Designing a nanobody against CheW

The target is the chemotaxis protein CheW from Lutispora saccharofermentans: MNYTDKNNQFVVFELDNEEYGIDILRVKTIEKMSNITRVPKTALYIKGVINLRGEIVPIIDLREKFNLDKKEESENTRIIIVYVDDINVGLIVDSASKVIEISNDMIELPPESLGNTEQNNIYGIGKVDDKIITLLDVKKLLNV

The starting nanobody, numbered sequentially rather than by an antibody scheme, is: EVQLVESGGGLVQAGGSLRLSCVASGIDFDDHLMAWYRQPPGNERDWVATIGADSEFYADSVKGRFTVSRDNAKNTLYLQMNSLEPEDTATYYCWDSFRRIWGQGTLVTVSS

Predicted complex (target, then binder):
């Protein structure tokens, strides 16, 4: 009850063997891959749309958005449905396998070396058990 | 009034099984993320398992022993705990990410 407004929990996912996190409060749900309908004349990282129980949801290929190498779909591939400002968007990731809590004092501003073209997508850098988790800002990622 | 109520806790011998339930009142479940957490005596709250629409994932310490499931028609989240160990002793809480609410907890005690 007292804890509903203090949530430092992140869904952790992988892209190219690197760990990323999204604030769990921005995650509506997590789906297995489904057939994606391509939509012409969209940004290159827009893979297409899916019909999610009657709602048309655009799907972003995060590997393409981050200029990473293409990877074949696997049994671990997931679509993370994020929700911000009444917008549902699916994010294709290599896997999504855990939830962690990262206290605010373990979250650092991103280094300036990460300040290239996609720097505005980074909320912070979390340190957990000698691993680094890049925390994404979903609102900036979606340009909303 | 919206609340989550856990049940099914109790005393069990090591190697035993328990099934926890989390029933929502005042709301309908949907496919939003829900989770189980636990707080061992004198320790901080630990994540146990999360369930999405058709995905489940578990903390390493419970993989293969615990299974999370949901029945949206009954507004109920379940945690099946098998092969219980004394280290599983904790108060178990369910959490609804969409409504940002916690249950009151149910105590599980595993004796050797």

All structures and binding outcomes here are computer predictions, not measurements.

Step 1 combines p.Leu33Tyr, p.Thr50Asn and p.Phe57Leu in the binder. Leu33, in CDR1, rests against target Ile24, Val27, Thr29 and Ile30. In CDR2, Thr50 grazes target Val99, while Phe57 covers target Ile30, Ser97 and Lys98. How does the trio fare?

Prediction: Affinity is much lower, and no reliable binding pose emerges. Two hydrophobic contacts change together, so neither can be singled out. The starting design remains the parent, the best so far and the base for the next step.

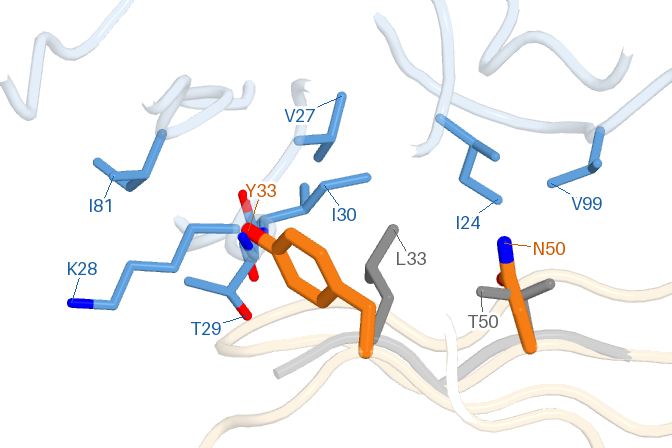
The p.Leu33Tyr and p.Thr50Asn variant is overlaid on the parent's pose near target Ile24, Ile30 and Val99, with old side chains gray, new ones orange and target residues blue. Dashes in these pictures mark polar contacts in a single prediction; the discussion ignores those that don't recur across predictions.

Step 2 makes p.Leu33Thr alone. Besides its side-chain packing, Leu33 forms a backbone-to-backbone hydrogen bond with target Lys28. What does a smaller, more polar residue do here?

Prediction: The mutation is highly damaging and leaves the pose uncertain. Threonine probably cannot fill the nonpolar space beside target Ile24 and Val27.

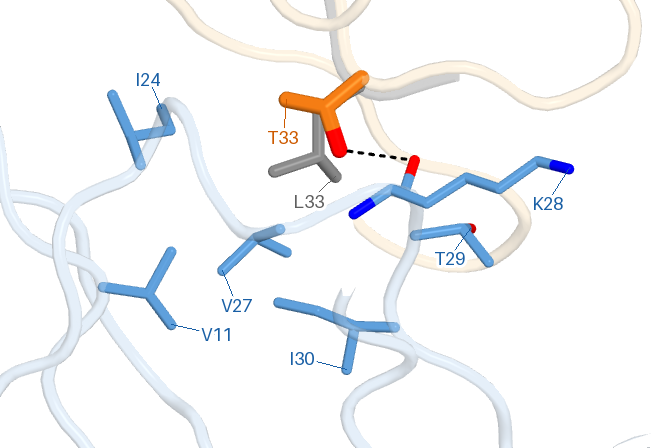
Binder p.Leu33Thr is shown with target Ile24, Val27 and Ile30.

Step 3 tries p.Asp31Gln in CDR1. Asp31 forms a salt bridge with target Arg53 and a backbone hydrogen bond to target Thr29. Can an amide stand in for the acid?

Prediction: Affinity falls sharply, with no dependable pose. Glutamine is longer and neutral, so losing the charge pairing with Arg53 is a likely cause.

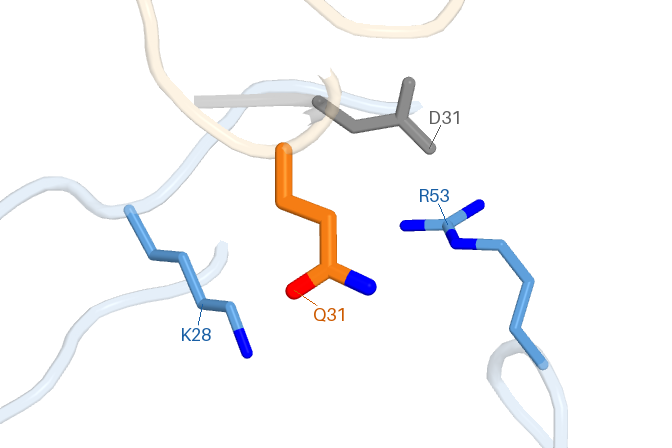
The p.Asp31Gln variant is overlaid on the parent's pose beside target Lys28 and Arg53.

Step 4 brings p.Asp30Asn, p.Asp54Tyr and p.Phe98Leu. Asp54, in CDR2, lies against target Glu31 and Lys32, close to the former's like charge and hydrogen-bonded to the latter's backbone. Asp30 and Phe98 have no lasting target contact. What follows?

Prediction: The set is strongly damaging, and its placement is unresolved. Any relief from repulsion may be outweighed by tyrosine's bulk or by altered loop shapes.

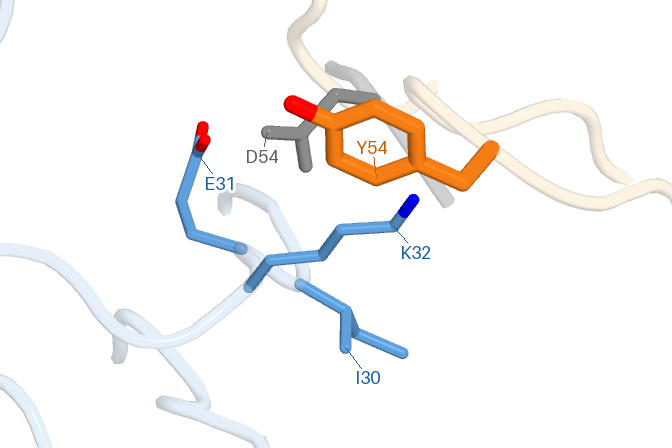
Binder p.Asp54Tyr is shown with target Ile30, Glu31 and Lys32.

Step 5 joins p.Thr50Ser with p.Arg100Gly and p.Ile101Leu in CDR3. Thr50 just reaches target Val99, Arg100 leans on target Leu25, and Ile101 makes no steady contact. How do these changes affect binding?

Prediction: Affinity is far lower, without a trustworthy pose. Glycine removes the side chain that met Leu25 and may loosen CDR3, though its effect is not isolated.

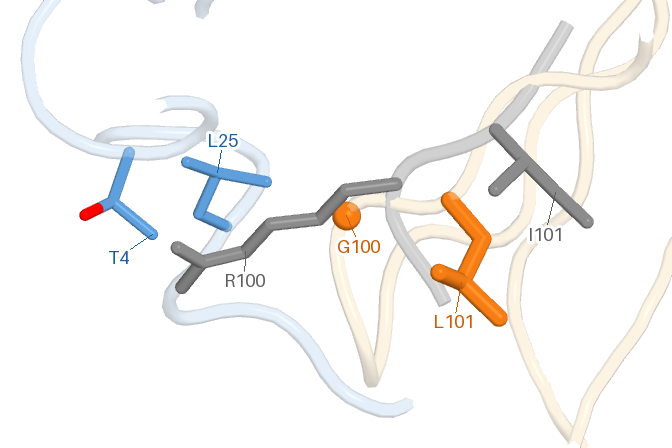
Binder p.Arg100Gly and p.Ile101Leu are shown with target Thr4 and Leu25.

Step 6 takes p.Leu33Tyr by itself. Does an aromatic ring suit leucine's place among target Ile24, Val27 and Ile30?

Prediction: It is severely damaging, and no clear pose forms. The ring is probably too large, and this mutation alone could account for step 1. Given the threonine result, the site seems to need a close fit.

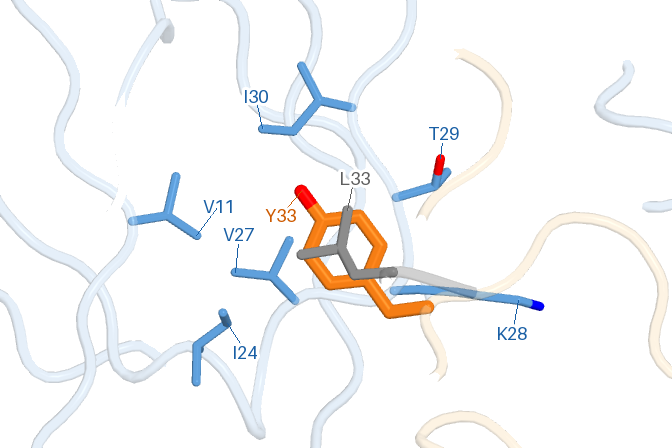
Binder p.Leu33Tyr is shown with target Ile24, Val27 and Ile30.

Step 7 puts p.Leu33Pro at the same site, where leucine both packs and pairs its backbone with target Lys28. What happens with a compact, nonpolar ring?

Prediction: Affinity is again much lower and the pose undefined. Proline lacks leucine's reach and has no backbone NH, so it may disturb both packing and pairing.

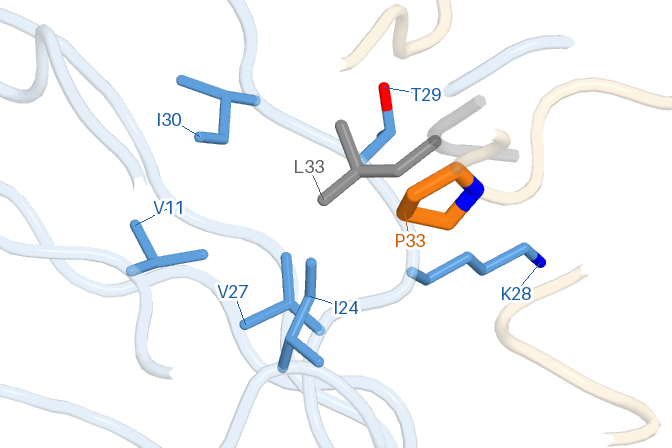
Binder p.Leu33Pro is shown with target Ile24, Val27 and Lys28.

Step 8 introduces p.Ala53Lys in CDR2, where alanine's backbone hydrogen-bonds to target Thr29. What does a long, positive side chain bring?

Prediction: Affinity is higher, and this variant becomes the parent. Lys53 keeps that bond, adds a backbone-to-backbone bond with target Ile30 and lies against target Glu31. Binder Asp30 gains a salt bridge to target Arg53, although Asp31 loses its packing there, and binder Ser97 meets target Ile24. The benefit may come from better seating of the loops as much as from lysine's charge.

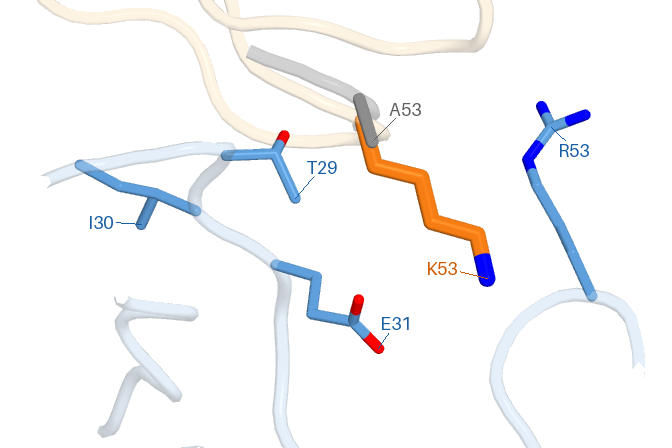
Binder p.Ala53Lys is shown with target Thr29, Ile30 and Glu31.

Step 9 applies p.Lys53Gly, p.Ser55Thr and p.Ser97Asn. Lys53 engages target Thr29, Ile30 and Glu31. Ser55, also in CDR2, touches target Ile30 and hydrogen-bonds to target Arg78, while Ser97 in CDR3 touches target Ile24. Where does this leave binding?

Prediction: The combination is advantageous and becomes the new parent. Gly53 retains only the Thr29 bond, and Thr55 keeps serine's contacts. Asn97 adds hydrogen bonds to the backbone of target Ile24 and Val27, a plausible but unisolated source of the gain. Lysine is evidently dispensable in this setting.

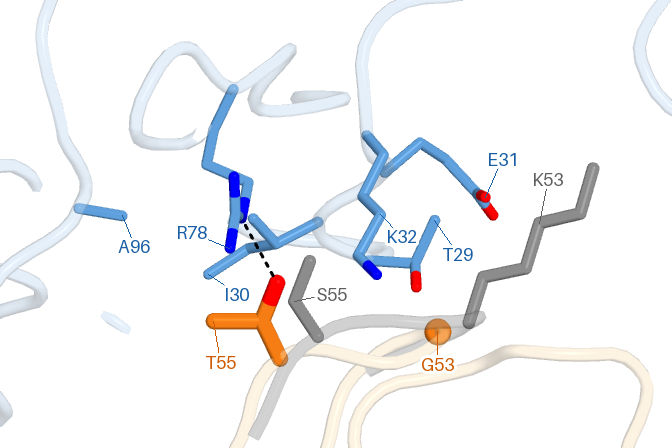
Binder p.Lys53Gly and p.Ser55Thr are shown with target Thr29, Ile30 and Arg78.

Step 10 groups p.Gly52Arg, p.Phe57Trp and p.Ile101Leu. Gly52, in CDR2, sits lightly by target Thr29 and Ile30. Phe57 now spans target Ile30 and Ala96 through Val99, and Ile101 brushes target Asn2. What is the effect of the added bulk?

Prediction: Affinity drops steeply, and the binder shifts. Arg52 bonds to the backbone of target Ile30 but approaches the like charge of target Arg78. Trp57 holds only target Lys98 and Val99, and binder Asp31 loses its bond to target Thr29. Crowding and repulsion may be displacing the loops.

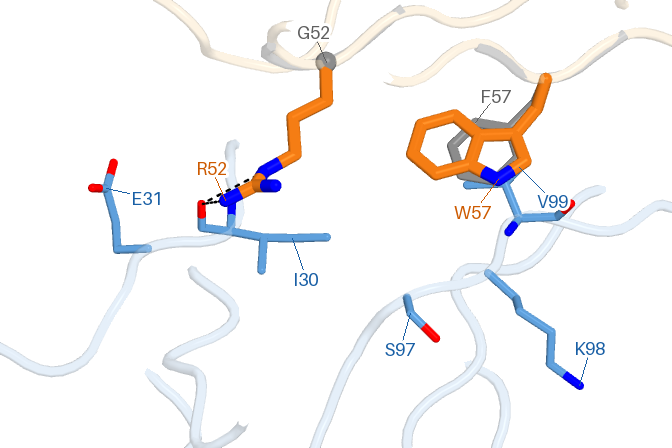
Binder p.Phe57Trp and p.Gly52Arg are shown near target Ile30, Lys98 and Val99, with the parent overlaid on the new pose.

Step 11 combines p.His32Glu, p.Leu33Tyr and p.Arg99Asn. His32, in CDR1, rests on target Lys28, Leu33 meets target Ile24, Val27 and Ile30, and Arg99 in CDR3 has no stable contact. How does tyrosine fare in this company?

Prediction: The set is highly damaging and yields no credible pose. Tyr33 is the likely cause, given step 6, so little can be learned about the other two mutations.

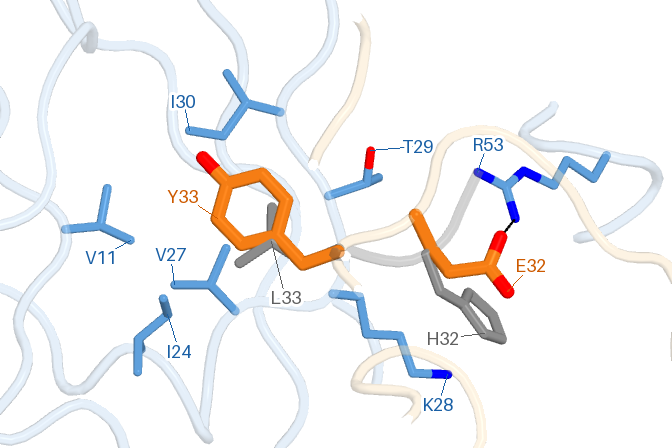
Binder p.Leu33Tyr and p.His32Glu are shown with target Ile24, Val27 and Lys28.

Step 12 makes p.Gly52Phe, p.Asn97His and p.Phe98Thr. Gly52 skims target Thr29 and Ile30, Asn97 bonds to the backbone of target Ile24 and Val27, and Phe98 now lies on target Lys28 and Tyr83. What comes of moving the rings around?

Prediction: Affinity is far lower, and the binder has no settled position. Crowding at 52, lost amide bonds at 97 and lost aromatic packing at 98 could each contribute.

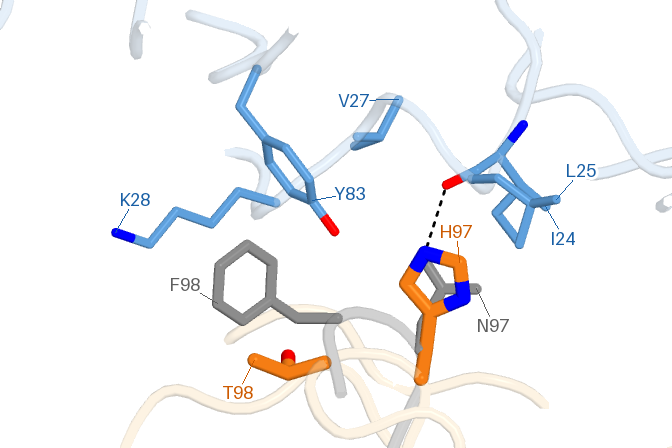
Binder p.Asn97His and p.Phe98Thr are shown with target Ile24, Val27 and Tyr83.

Step 13 tests p.His32Glu, p.Gly52Ala and p.Glu56Thr. His32 packs against target Lys28, Gly52 only grazes target Thr29 and Ile30, and Glu56 in CDR2 has no steady partner. How does this group compare with the parent?

Prediction: Affinity is higher, and all three mutations carry forward. Ala52 packs against Thr29 and Ile30, suggesting that a methyl group fills a small gap. Glu32 still rests on Lys28, where its negative charge may help, though no salt bridge appears. Thr56 makes no steady contact, and the credit cannot be divided.

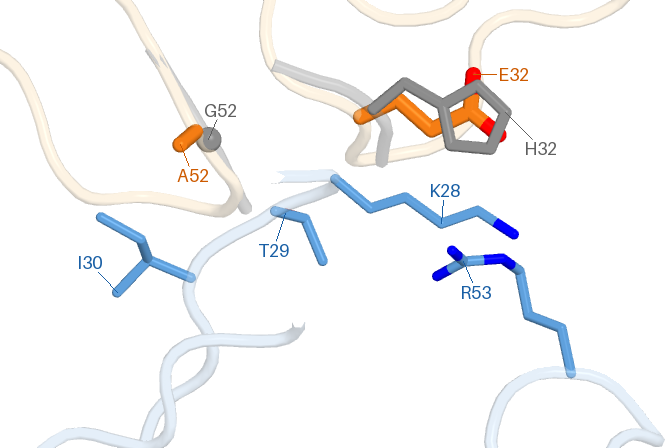
Binder p.His32Glu and p.Gly52Ala are shown with target Lys28, Thr29 and Ile30.

Step 14 brings p.Glu32Trp, p.Thr55Leu and p.Phe57Met. Glu32 lies on target Lys28, Thr55 is now only loosely beside target Ile30, Arg78 and Ala96, and Phe57 covers target Ile30 and Ala96 through Val99. What does this more hydrophobic set do?

Prediction: It is strongly damaging. Trp32 stays on Lys28, and Leu55 takes up the Ile30 and Ala96 contacts that Met57 drops, but binder Asp30 loses its salt bridge to target Arg53. That loss and the missing ring at 57 may both matter.

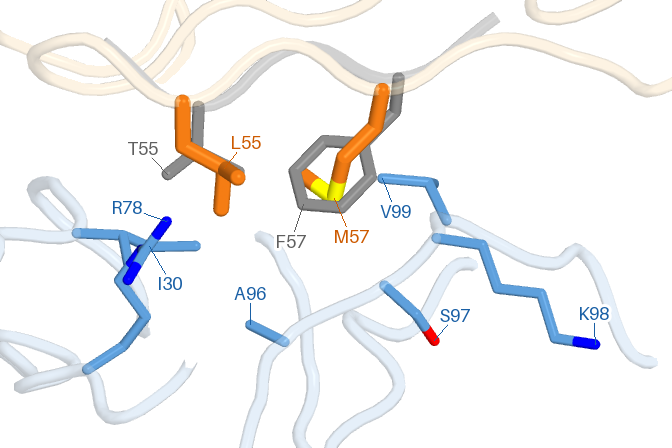
Binder p.Phe57Met and p.Thr55Leu are shown with target Ile30, Ala96 and Val99.

Step 15 tries p.Glu32Tyr, p.Ala52Ser and p.Asp54Glu. Glu32 meets target Lys28, Ala52 fits against target Thr29 and Ile30, and Asp54 now hardly reaches target Ile30 and Lys32. What do two hydroxyls and a longer acid offer?

Prediction: Affinity is much lower despite new polar contacts. Tyr32 hydrogen-bonds to Lys28, Ser52 bonds to Thr29 and the Ile30 backbone, and Glu54 forms a salt bridge with Lys32. However, binder Asp30 loses target Arg53, and binder Gly53 loses its bond to Thr29. The new bonds may not repay these losses and the cost of shedding water.

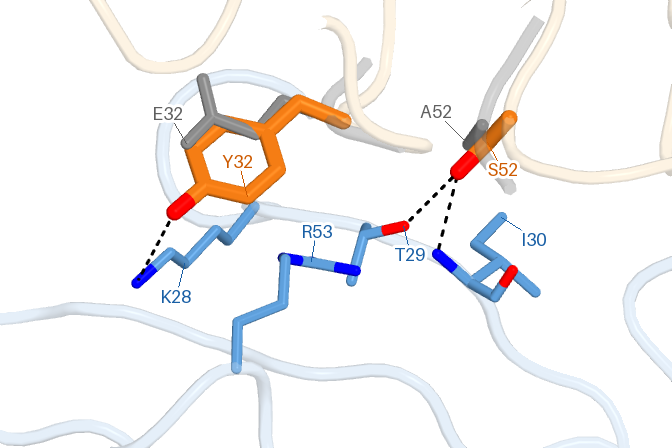
Binder p.Glu32Tyr and p.Ala52Ser are shown with target Lys28, Thr29 and Ile30.

The best design is the one from step 13, with a confidently modelled interface and much higher predicted affinity than the start. It carries p.His32Glu, p.Gly52Ala, p.Ala53Gly, p.Ser55Thr, p.Glu56Thr and p.Ser97Asn.

Its sequence is: EVQLVESGGGLVQAGGSLRLSCVASGIDFDDELMAWYRQPPGNERDWVATIAGDTTFYADSVKGRFTVSRDNAKNTLYLQMNSLEPEDTATYYCWDNFRRIWGQGTLVTVSS

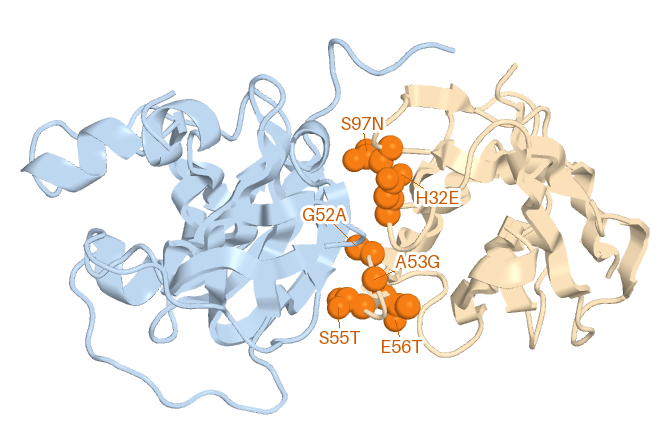
The final complex shows the target in pale blue and the binder in pale orange, with side chains that differ from the start as orange spheres.

The predictions favor a binder that fits closely along CheW's Ile24 to Ile30 stretch. Single mutations give the firmest lessons: keep binder Leu33 against target Ile24 and Val27, with its backbone paired to Lys28, and keep binder Asp31 facing target Arg53. Avoid tyrosine, threonine or proline at 33, and glutamine at 31.

With less certainty, they favor a second acid at binder position 30 for target Arg53, glutamate at 32 beside target Lys28, and a small alanine at 52 against target Thr29 and Ile30. Position 53 accepts varied side chains while its backbone bonds to Thr29. Binder Phe57 covers target Ile30 and Ala96 through Val99, and Asn97 supplies an amide for the target backbone. Binder Phe98 and Arg100 rest on target Tyr83 and Leu25, while framework Tyr37 and Trp47 meet target Gln9. Bulk at 52, replacements for Phe57, and new contacts that come at the expense of those to Arg53 or Thr29 all accompany lower predicted affinity.